A protein surface that mixes charged side chains with exposed aromatic rings poses a chemical problem: a binder must cover the greasy parts while compensating each polar group it takes out of water. Here that surface belongs to a JAB domain-containing protein from a Planctomycetota bacterium, and the binder is a 115-residue nanobody.

Target sequence: MFSLYTPAIENLHRKRFTLRISQKDHDEMSVSAEAEHPEECCGLLFSGPENTEVVPMPNLQNQLHAENPETYKRDARTAYYMDARELERIRDEKQAGGMALAAIYHSHPEEKSYFSATDSEAAAPFGEPNLPGVAYLVYSVIDGKVADLKAFDWSGTEKRYTEVPLEIEDPGT

Starting nanobody: QVQLVESGGALVQPGGSLRLSCAASGFPVSIFILRWYRQAPGKEREWVAGMTPLGEYISYEDSVKGRFTISRDDARNTVYLQMNSLKPEDTAVYYCNVFNQDNYWGQGTQVTVSS

Modelled complex:
């Protein structure tokens, strides 16, 4: 298979089958994941030419569940929800500063790091990513400690999210 | 209880217009991904249009782009599909869907485009 779009993208896209995050970012996301246990955390990872930034986000799932438990059946122990307007506001602010949304992270308390059918439908509700170019990072938190991390990215060939190799790099890379 | 009731389906001639409504109760539409599907006789249900909770991303199936418009009215808790320049191949039962972690469906409304 060959791609006609590859020559125009020379930076990290040549490494799109391996996602790389810094140790600093990994540590920051891990703090969120452990602090929210036994509930799911969620947040954003931004990347720019010179730096990266982790932005933890409130998980609003408990509010939705408490207001109507028969309609919103899950609470924050098994689901997460980020305010879409707040996400877009932050994304616009960071884009004005030269940073793009690179990944969304969340955690699975007492579960493995997999990308569920629910996660996949939320990420591609119209059969294609609602956030093109954004990968997903899933933390497994067992007994209050991060036990695993996996990365998932959209496969144009398979028309679904698939696990991709993940490397954690030294600070200052 | 989450309930969705579609209305506005009718018989129209080619080139005509219809506006479908999907009245929601039991939840605000503004916190869900909103979608329209259709199912023609003997075919699988197919996605037609969708809108994210705040309307910041709206998408359409290729064959309806430029002719159909999804919208919502939060005060009436209602989702709309404006269908213009209707063609015989648009004949189908149209279904309203909302999604946040589970899928909720209406009963459907019949649209028939016939000369």
């Amino acid at each position: 298979m060959f791609s006609l779009y590859t020559p125009a993208i020379e930076n990290l896209h040549r490494k799109r089958f391996t996602l790389r995050i810094s140790q600093k970012d990994h540590d920051e996301m891990s703090v969120s994941a452990e602090a929210e246990h036994p509930e799911e955390c969620c947040g954003l990872l931004f990347s720019g030419p010179e730096n990266t930034e982790v932005v933890p986000m409130p998980n609003l799932q408990n509010q939705l569940h408490a207001e109507n438990p028969e309609t919103y059946k899950r609470d924050a122990r098994t689901a997460y929800y980020m305010d879409a307007r707040e996400l877009e506001r932050i994304r616009d602010e960071k884009q004005a500063g030269g940073m793009a949304l690179a990944a969304i992270y969340h955690s699975h308390p007492e579960e493995k790091s997999y990308f569920s059918a629910t996660d996949s439908e939320a990420a591609a509700p119209f059969g294609e990513p609602n956030l093109p170019g954004v990968a997903y990072l899933v933390y497994s938190v067992i007994d209050g400690k991060v036990a695993d991390l996996k990365a998932f990215d959209w496969s144009g060939t398979e028309k679904r999210y698939t696990e991709v190799p993940l490397e954690i790099e030294d600070p200052g890379t | 209880q989450v309930q969705l009731v579609e209305s506005g389906g009718a018989l129209v001639q080619p080139g005509g217009s219809l506006r479908l409504s999907c009245a929601a109760s039991g939840f605000p539409v503004s916190i869900f991904i909103l979608r329209w599907y259709r199912q023609a006789p003997g075919k699988e249900r197919e996605w037609v249009a969708g809108m994210t909770p705040l309307g910041e991303y709206i998408s359409y199936e290729d064959s309806v782009k430029g002719r159909f418009t999804i919208s919502r009215d939060d005060a009436r808790n209602t989702v709309y599909l404006q269908m213009n320049s209707l063609k015989p191949e648009d004949t189908a039962v149209y279904y309203c869907n909302v999604f946040n972690q589970d899928n909720y469906w209406g009963q459907g409304t019949q649209v028939t485009v016939s000369s």

All structures and binding outcomes here are computed, not measured. Residues are numbered sequentially along each chain, not by an antibody scheme. Each step edits the nanobody and compares it with the baseline, the best design so far.

What does p.Asn103Asp, in the binder's CDR3 loop, do to target engagement?

Result: Probably no change in engagement. Asn103 hydrogen-bonds to the target's Glu121, whereas aspartate puts a negative charge beside that acid. This looks unfavorable, and the contacts do not explain why it is tolerated. Asn103 stays.

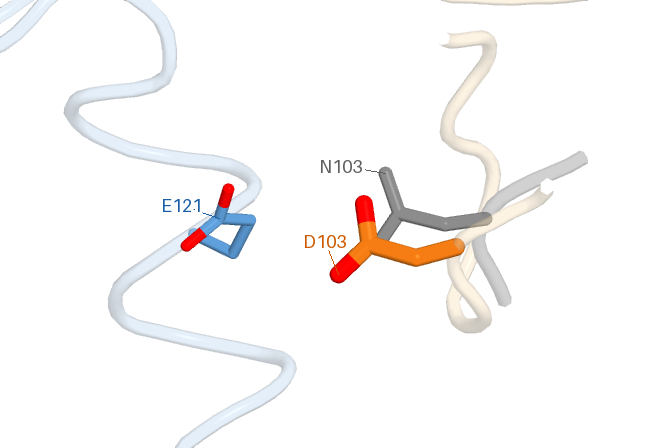
The p.Asn103Asp edit beside target Glu121, with the old side chain in gray, the new one in orange and the target in blue. Dashes in these pictures mark polar contacts in a single prediction; some don't hold up in repeat predictions, and the text doesn't count them.

For binding to the target, is p.Arg35Tyr in CDR1 an upgrade or a downgrade?

Result: A predicted downgrade. Arg35 forms a salt bridge with target Glu121, hydrogen-bonds to the backbone of Pro125 and rests against Phe126. Tyrosine reaches all three, and the binder gains contacts with target Thr118, but a neutral hydrogen bond replaces the salt bridge. The positive charge seems to matter, and Arg35 is kept.

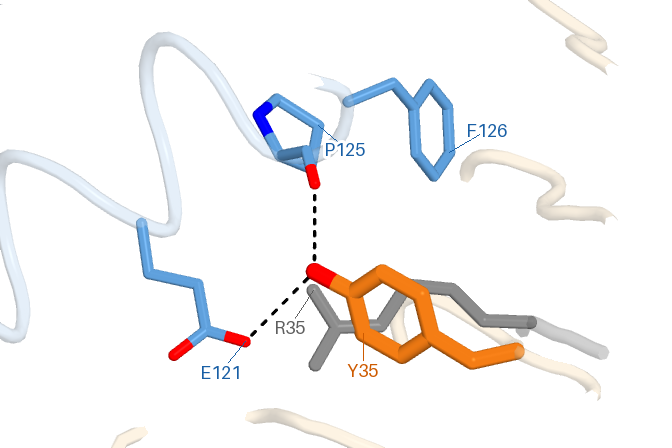
The p.Arg35Tyr edit with target Glu121, Pro125 and Phe126.

True or false: p.Gly50Trp in CDR2 makes the nanobody a weaker binder.

Result: True, it is predicted to become far weaker. Gly50 only grazes target Phe126, and with tryptophan no reliable bound arrangement emerges. Several binder side chains already surround that target ring, so there may be no room for an indole.

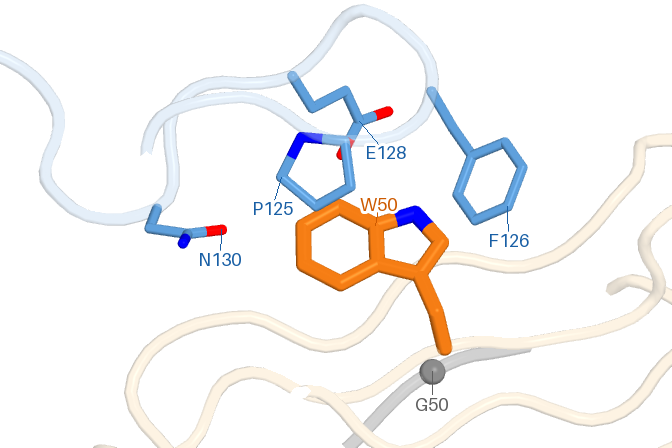
The p.Gly50Trp edit with target Pro125, Phe126, Glu128 and Asn130.

Is the p.Gly50Ala variant a poorer binder than the baseline?

Result: Yes, a much poorer one in the prediction. Adding just a methyl group where glycine brushes target Phe126 leaves the complex without a dependable model. Either the space is very tight or the backbone needs glycine's conformational freedom.

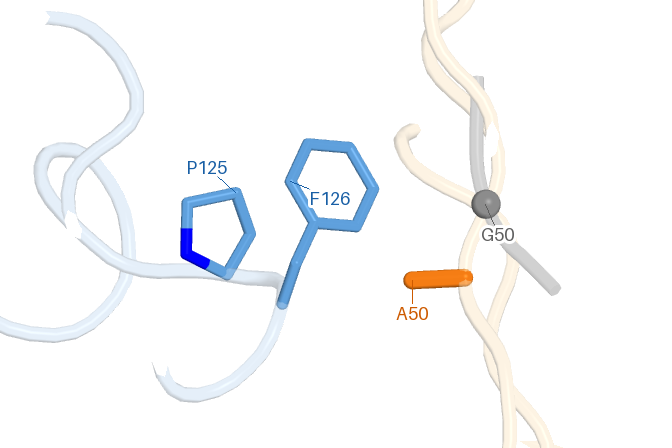
The p.Gly50Ala edit with target Pro125 and Phe126.

Would you expect p.Gly50Leu to loosen the binder's hold?

Result: Yes, the modelled hold loosens greatly. Leucine often suits an aromatic neighbor such as target Phe126, yet this variant cannot be placed with confidence either. Small, branched and aromatic replacements all fare badly, suggesting that the absence of a side chain is what counts. Gly50 remains.

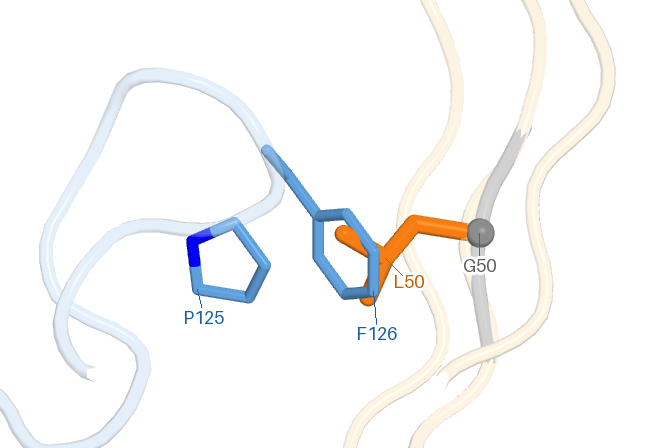
The p.Gly50Leu variant laid onto the earlier design's pose, with target Pro125 and Phe126.

What consequence do you predict for target engagement from p.Gln101Met in CDR3?

Result: Probably none. Gln101 hydrogen-bonds to target Gln61 and touches Thr118. Methionine gives up the bond but lies against the target's Arg74 and Ala79 as well as Thr118. The added packing plausibly offsets the polar loss, and the baseline stands.

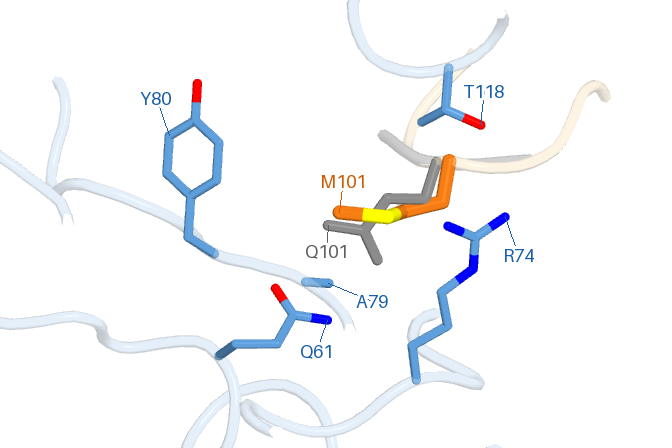
The p.Gln101Met edit with target Gln61, Arg74, Ala79, Tyr80 and Thr118.

Is p.Phe99Tyr in CDR3 an upgrade or a downgrade for binding?

Result: A computed downgrade. Phe99 lies against Glu121 and Ala122 on a target helix. Tyrosine keeps those contacts and hydrogen-bonds to the backbone of target Thr118, while binder Gln101 gains a bond to the backbone of target Tyr80. These gains do not explain the decline; perhaps taking the hydroxyl out of water costs more than they repay.

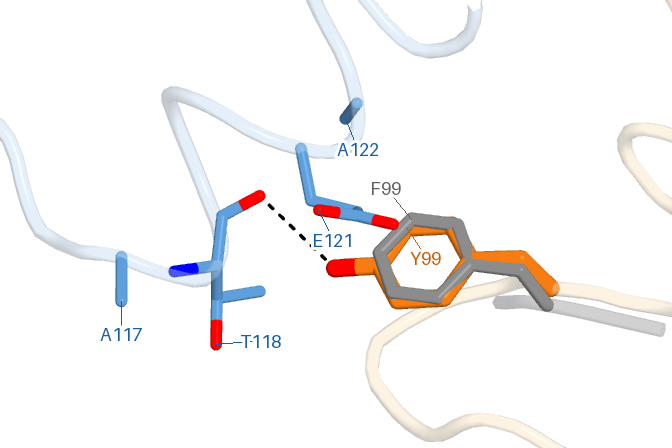
The p.Phe99Tyr edit with target Ala117, Thr118, Glu121 and Ala122.

True or false: p.Phe99Pro weakens binding to the target.

Result: True, predicted binding is far weaker. The aromatic ring that covers target Glu121 and Ala122 is gone, and no trustworthy pose is found. Proline also restricts the backbone and removes its amide hydrogen, which may disturb the base of CDR3.

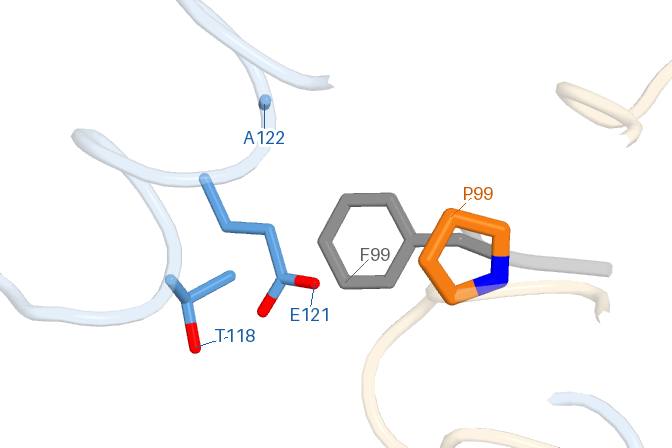
The p.Phe99Pro variant laid onto the earlier design's pose, with target Thr118, Glu121 and Ala122.

Does the p.Arg35Val variant bind more poorly than the baseline?

Result: Yes, it is expected to bind far more poorly, and its position on the target is uncertain. Short, nonpolar valine cannot reproduce arginine's bonds to target Glu121 and the Pro125 backbone. Tyrosine reaches both and suffers less, so reach and hydrogen bonding appear to matter alongside charge.

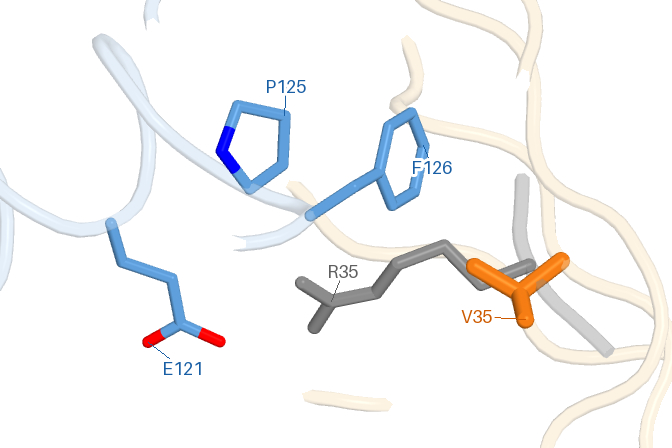
The p.Arg35Val edit with target Glu121, Pro125 and Phe126.

Would p.Asn103His loosen the nanobody's hold on the target?

Result: No, the predicted hold is about the same. Histidine hydrogen-bonds to target Glu121 as asparagine does, and binder Arg35 gains some packing against that glutamate. Together with the aspartate variant, this suggests a position tolerant of different polar residues. The edit is not kept.

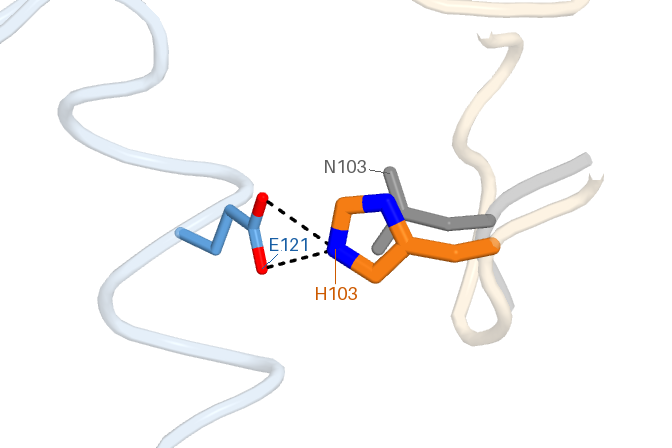
The p.Asn103His edit with target Glu121.

How does p.Ser59Asp in CDR2 affect target engagement?

Result: Engagement is predicted to be much the same. Ser59 sits against target Phe126. Aspartate hardly reaches that ring, and binder Tyr57 loses its contact with target Asn130. Neither contact seems decisive, and the baseline retains serine.

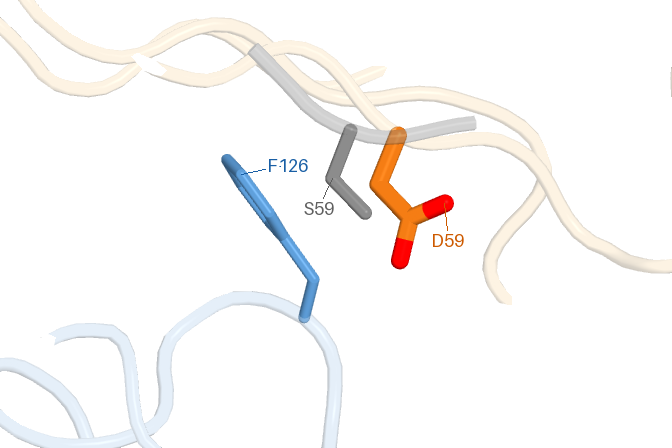
The p.Ser59Asp edit with target Phe126.

For binding, is the p.Phe99Ile variant an upgrade or a downgrade?

Result: A large predicted downgrade, with no convincing bound structure. Isoleucine is hydrophobic too, but it branches close to the backbone and has no flat face to lay over target Glu121 and Ala122. Tyrosine loses less than isoleucine or proline, which points to a need for an aromatic ring. Phe99 stays.

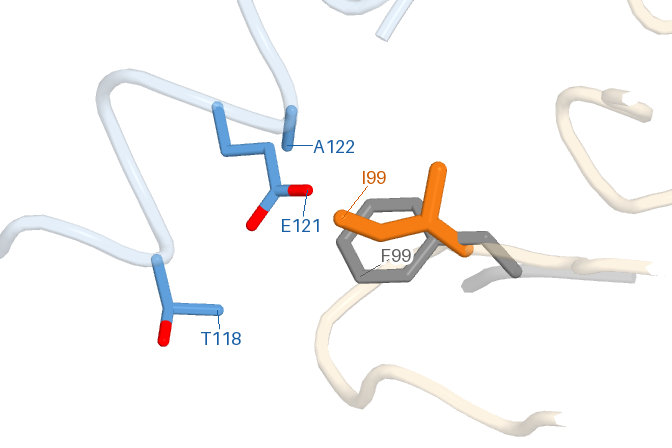
The p.Phe99Ile edit with target Thr118, Glu121 and Ala122.

True or false: p.Ile31Arg in CDR1 makes the nanobody a weaker binder.

Result: False, it is predicted to become far stronger. Ile31 contacts target Tyr72. Arginine instead extends to a target helix, lying against Leu64 and forming a salt bridge with Glu67. Its hydrocarbon stem and charged tip suit this pairing of a greasy residue with an acid, which probably accounts for the gain. Arg31 enters the baseline.

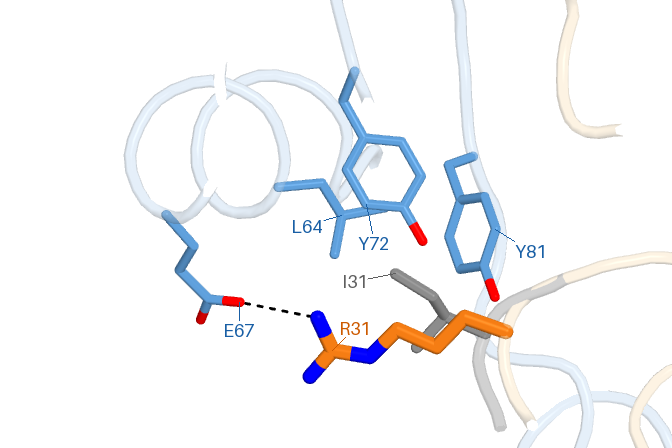
The p.Ile31Arg edit with target Leu64, Glu67, Tyr72 and Tyr81.

Is the variant with p.Asn100Ser in CDR3 a poorer binder than this baseline?

Result: Yes, it is modelled as far poorer. In the current baseline Asn100 leans on target Tyr72, whereas serine only skims Tyr72 and Tyr81. The shorter side chain may leave a gap or give the loop less support, though the contacts hardly explain so large a loss. Asn100 is retained.

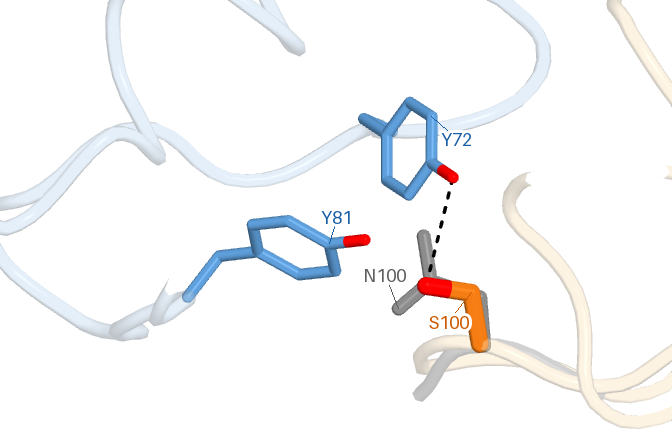
The p.Asn100Ser edit with target Tyr72 and Tyr81.

Would you expect p.Asp102Trp in CDR3 to loosen the hold?

Result: Yes, the computed hold loosens sharply. Asp102 makes only glancing contact with target Lys73 and Arg74, yet the tryptophan variant has no credible pose. An acid can attract these basic residues without close contact, so lost charge, added bulk or both may be responsible. Asp102 stays.

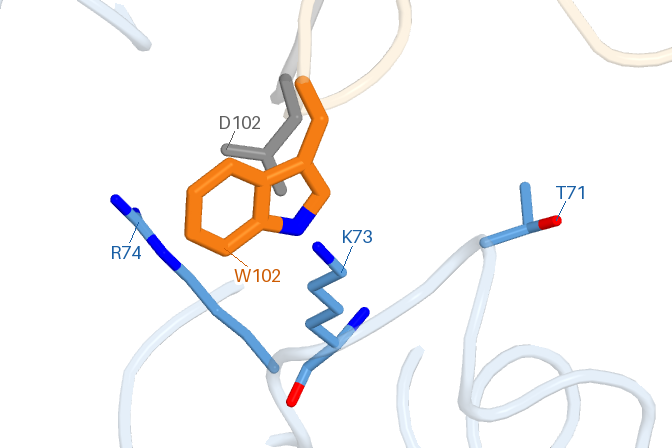
The p.Asp102Trp edit with target Thr71, Lys73 and Arg74.

What do you predict p.Gln101Asn does to target engagement?

Result: Stronger engagement is predicted. Here Gln101 hydrogen-bonds to target Gln61 and the Tyr80 backbone, and touches Thr118. Asparagine keeps all of this and adds a bond from its own backbone to target Arg74. Binder Tyr104 gains contact with target Lys73, while binder Asn100 loses its packing against target Tyr72. The shorter amide may draw the loop closer while preserving polar bonds that methionine cannot make. Asn101 joins Arg31 in the baseline.

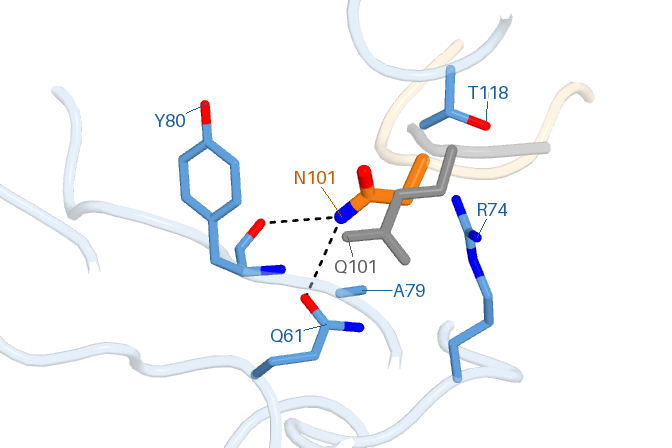
The p.Gln101Asn edit with target Gln61, Arg74, Ala79, Tyr80 and Thr118.

Is p.Gly26Ser in CDR1 an upgrade or a downgrade for binding?

Result: Neither; the prediction is a sideways move. The hydrogen bond to target Asn68 comes from this residue's backbone, so serine makes it too. Binder Tyr104 loses a bond to the backbone of target Glu70 at no evident net cost. The baseline keeps Gly26.

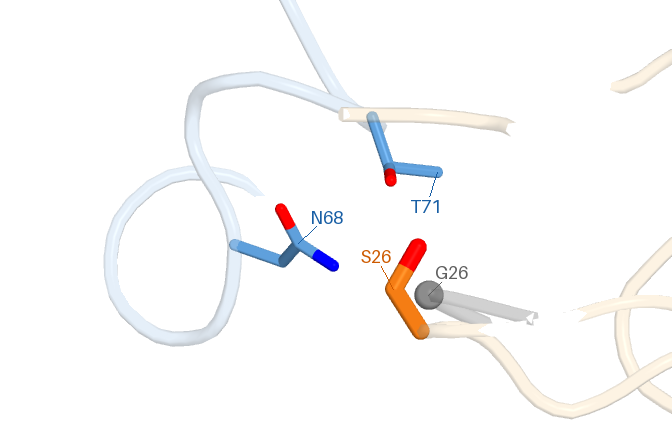
The p.Gly26Ser edit with target Asn68 and Thr71.

True or false: p.Phe27Thr in CDR1 weakens binding.

Result: False, modelled binding becomes stronger. Phe27 rests on target Thr71, whereas threonine both touches and hydrogen-bonds to target Tyr72. The backbones of binder Gln1 and Val2 gain bonds to target Glu70 and Thr71 respectively, although binder Tyr104 loses its bond to the Glu70 backbone. Removing the bulky ring may let the nanobody's N-terminus settle against this target loop. Thr27 is carried forward.

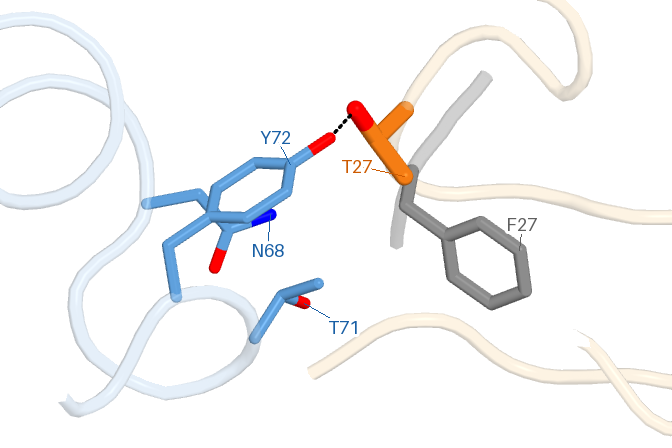
The p.Phe27Thr edit with target Asn68, Thr71 and Tyr72.

The best design overall combines p.Ile31Arg, p.Gln101Asn and p.Phe27Thr. It is predicted to bind far better than the starting nanobody, with a confidently modelled interface.

Final nanobody: QVQLVESGGALVQPGGSLRLSCAASGTPVSRFILRWYRQAPGKEREWVAGMTPLGEYISYEDSVKGRFTISRDDARNTVYLQMNSLKPEDTAVYYCNVFNNDNYWGQGTQVTVSS

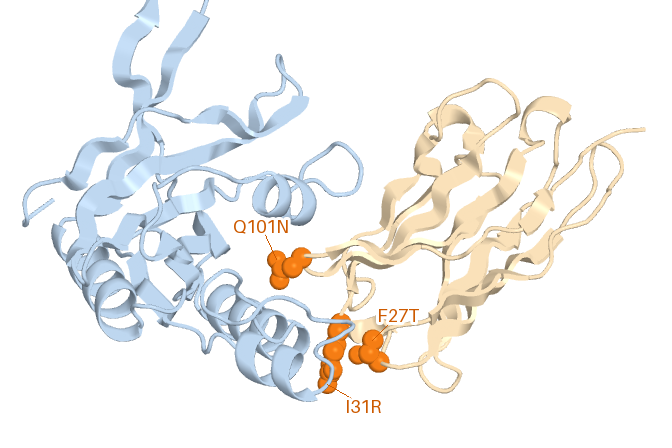
The whole final complex, with the target in pale blue, the binder in pale orange and the side chains that differ from the start as orange spheres.

Against this target, the predictions favor a binder that surrounds the target's Phe126 with Ile33, Arg35, Trp47, Thr52 and Tyr57 while keeping glycine at position 50. They favor arginine at 35 to pair with target Glu121, and phenylalanine at 99 to cover the same helix. Another arginine, at 31, suits target Leu64 and Glu67. Along the target loop containing Tyr72 and Arg74, compact polar binder residues do best: threonine at 27, asparagine at 100 and 101, and aspartate at 102, which forms a salt bridge with Arg74 in the final model.

The predictions argue against adding a side chain at binder position 50, removing the charge at 35, replacing or hydroxylating the ring at 99, shortening 100, or putting a bulky neutral residue at 102. Positions 26, 59 and 103 tolerate the polar alternatives tried, but gain nothing from them.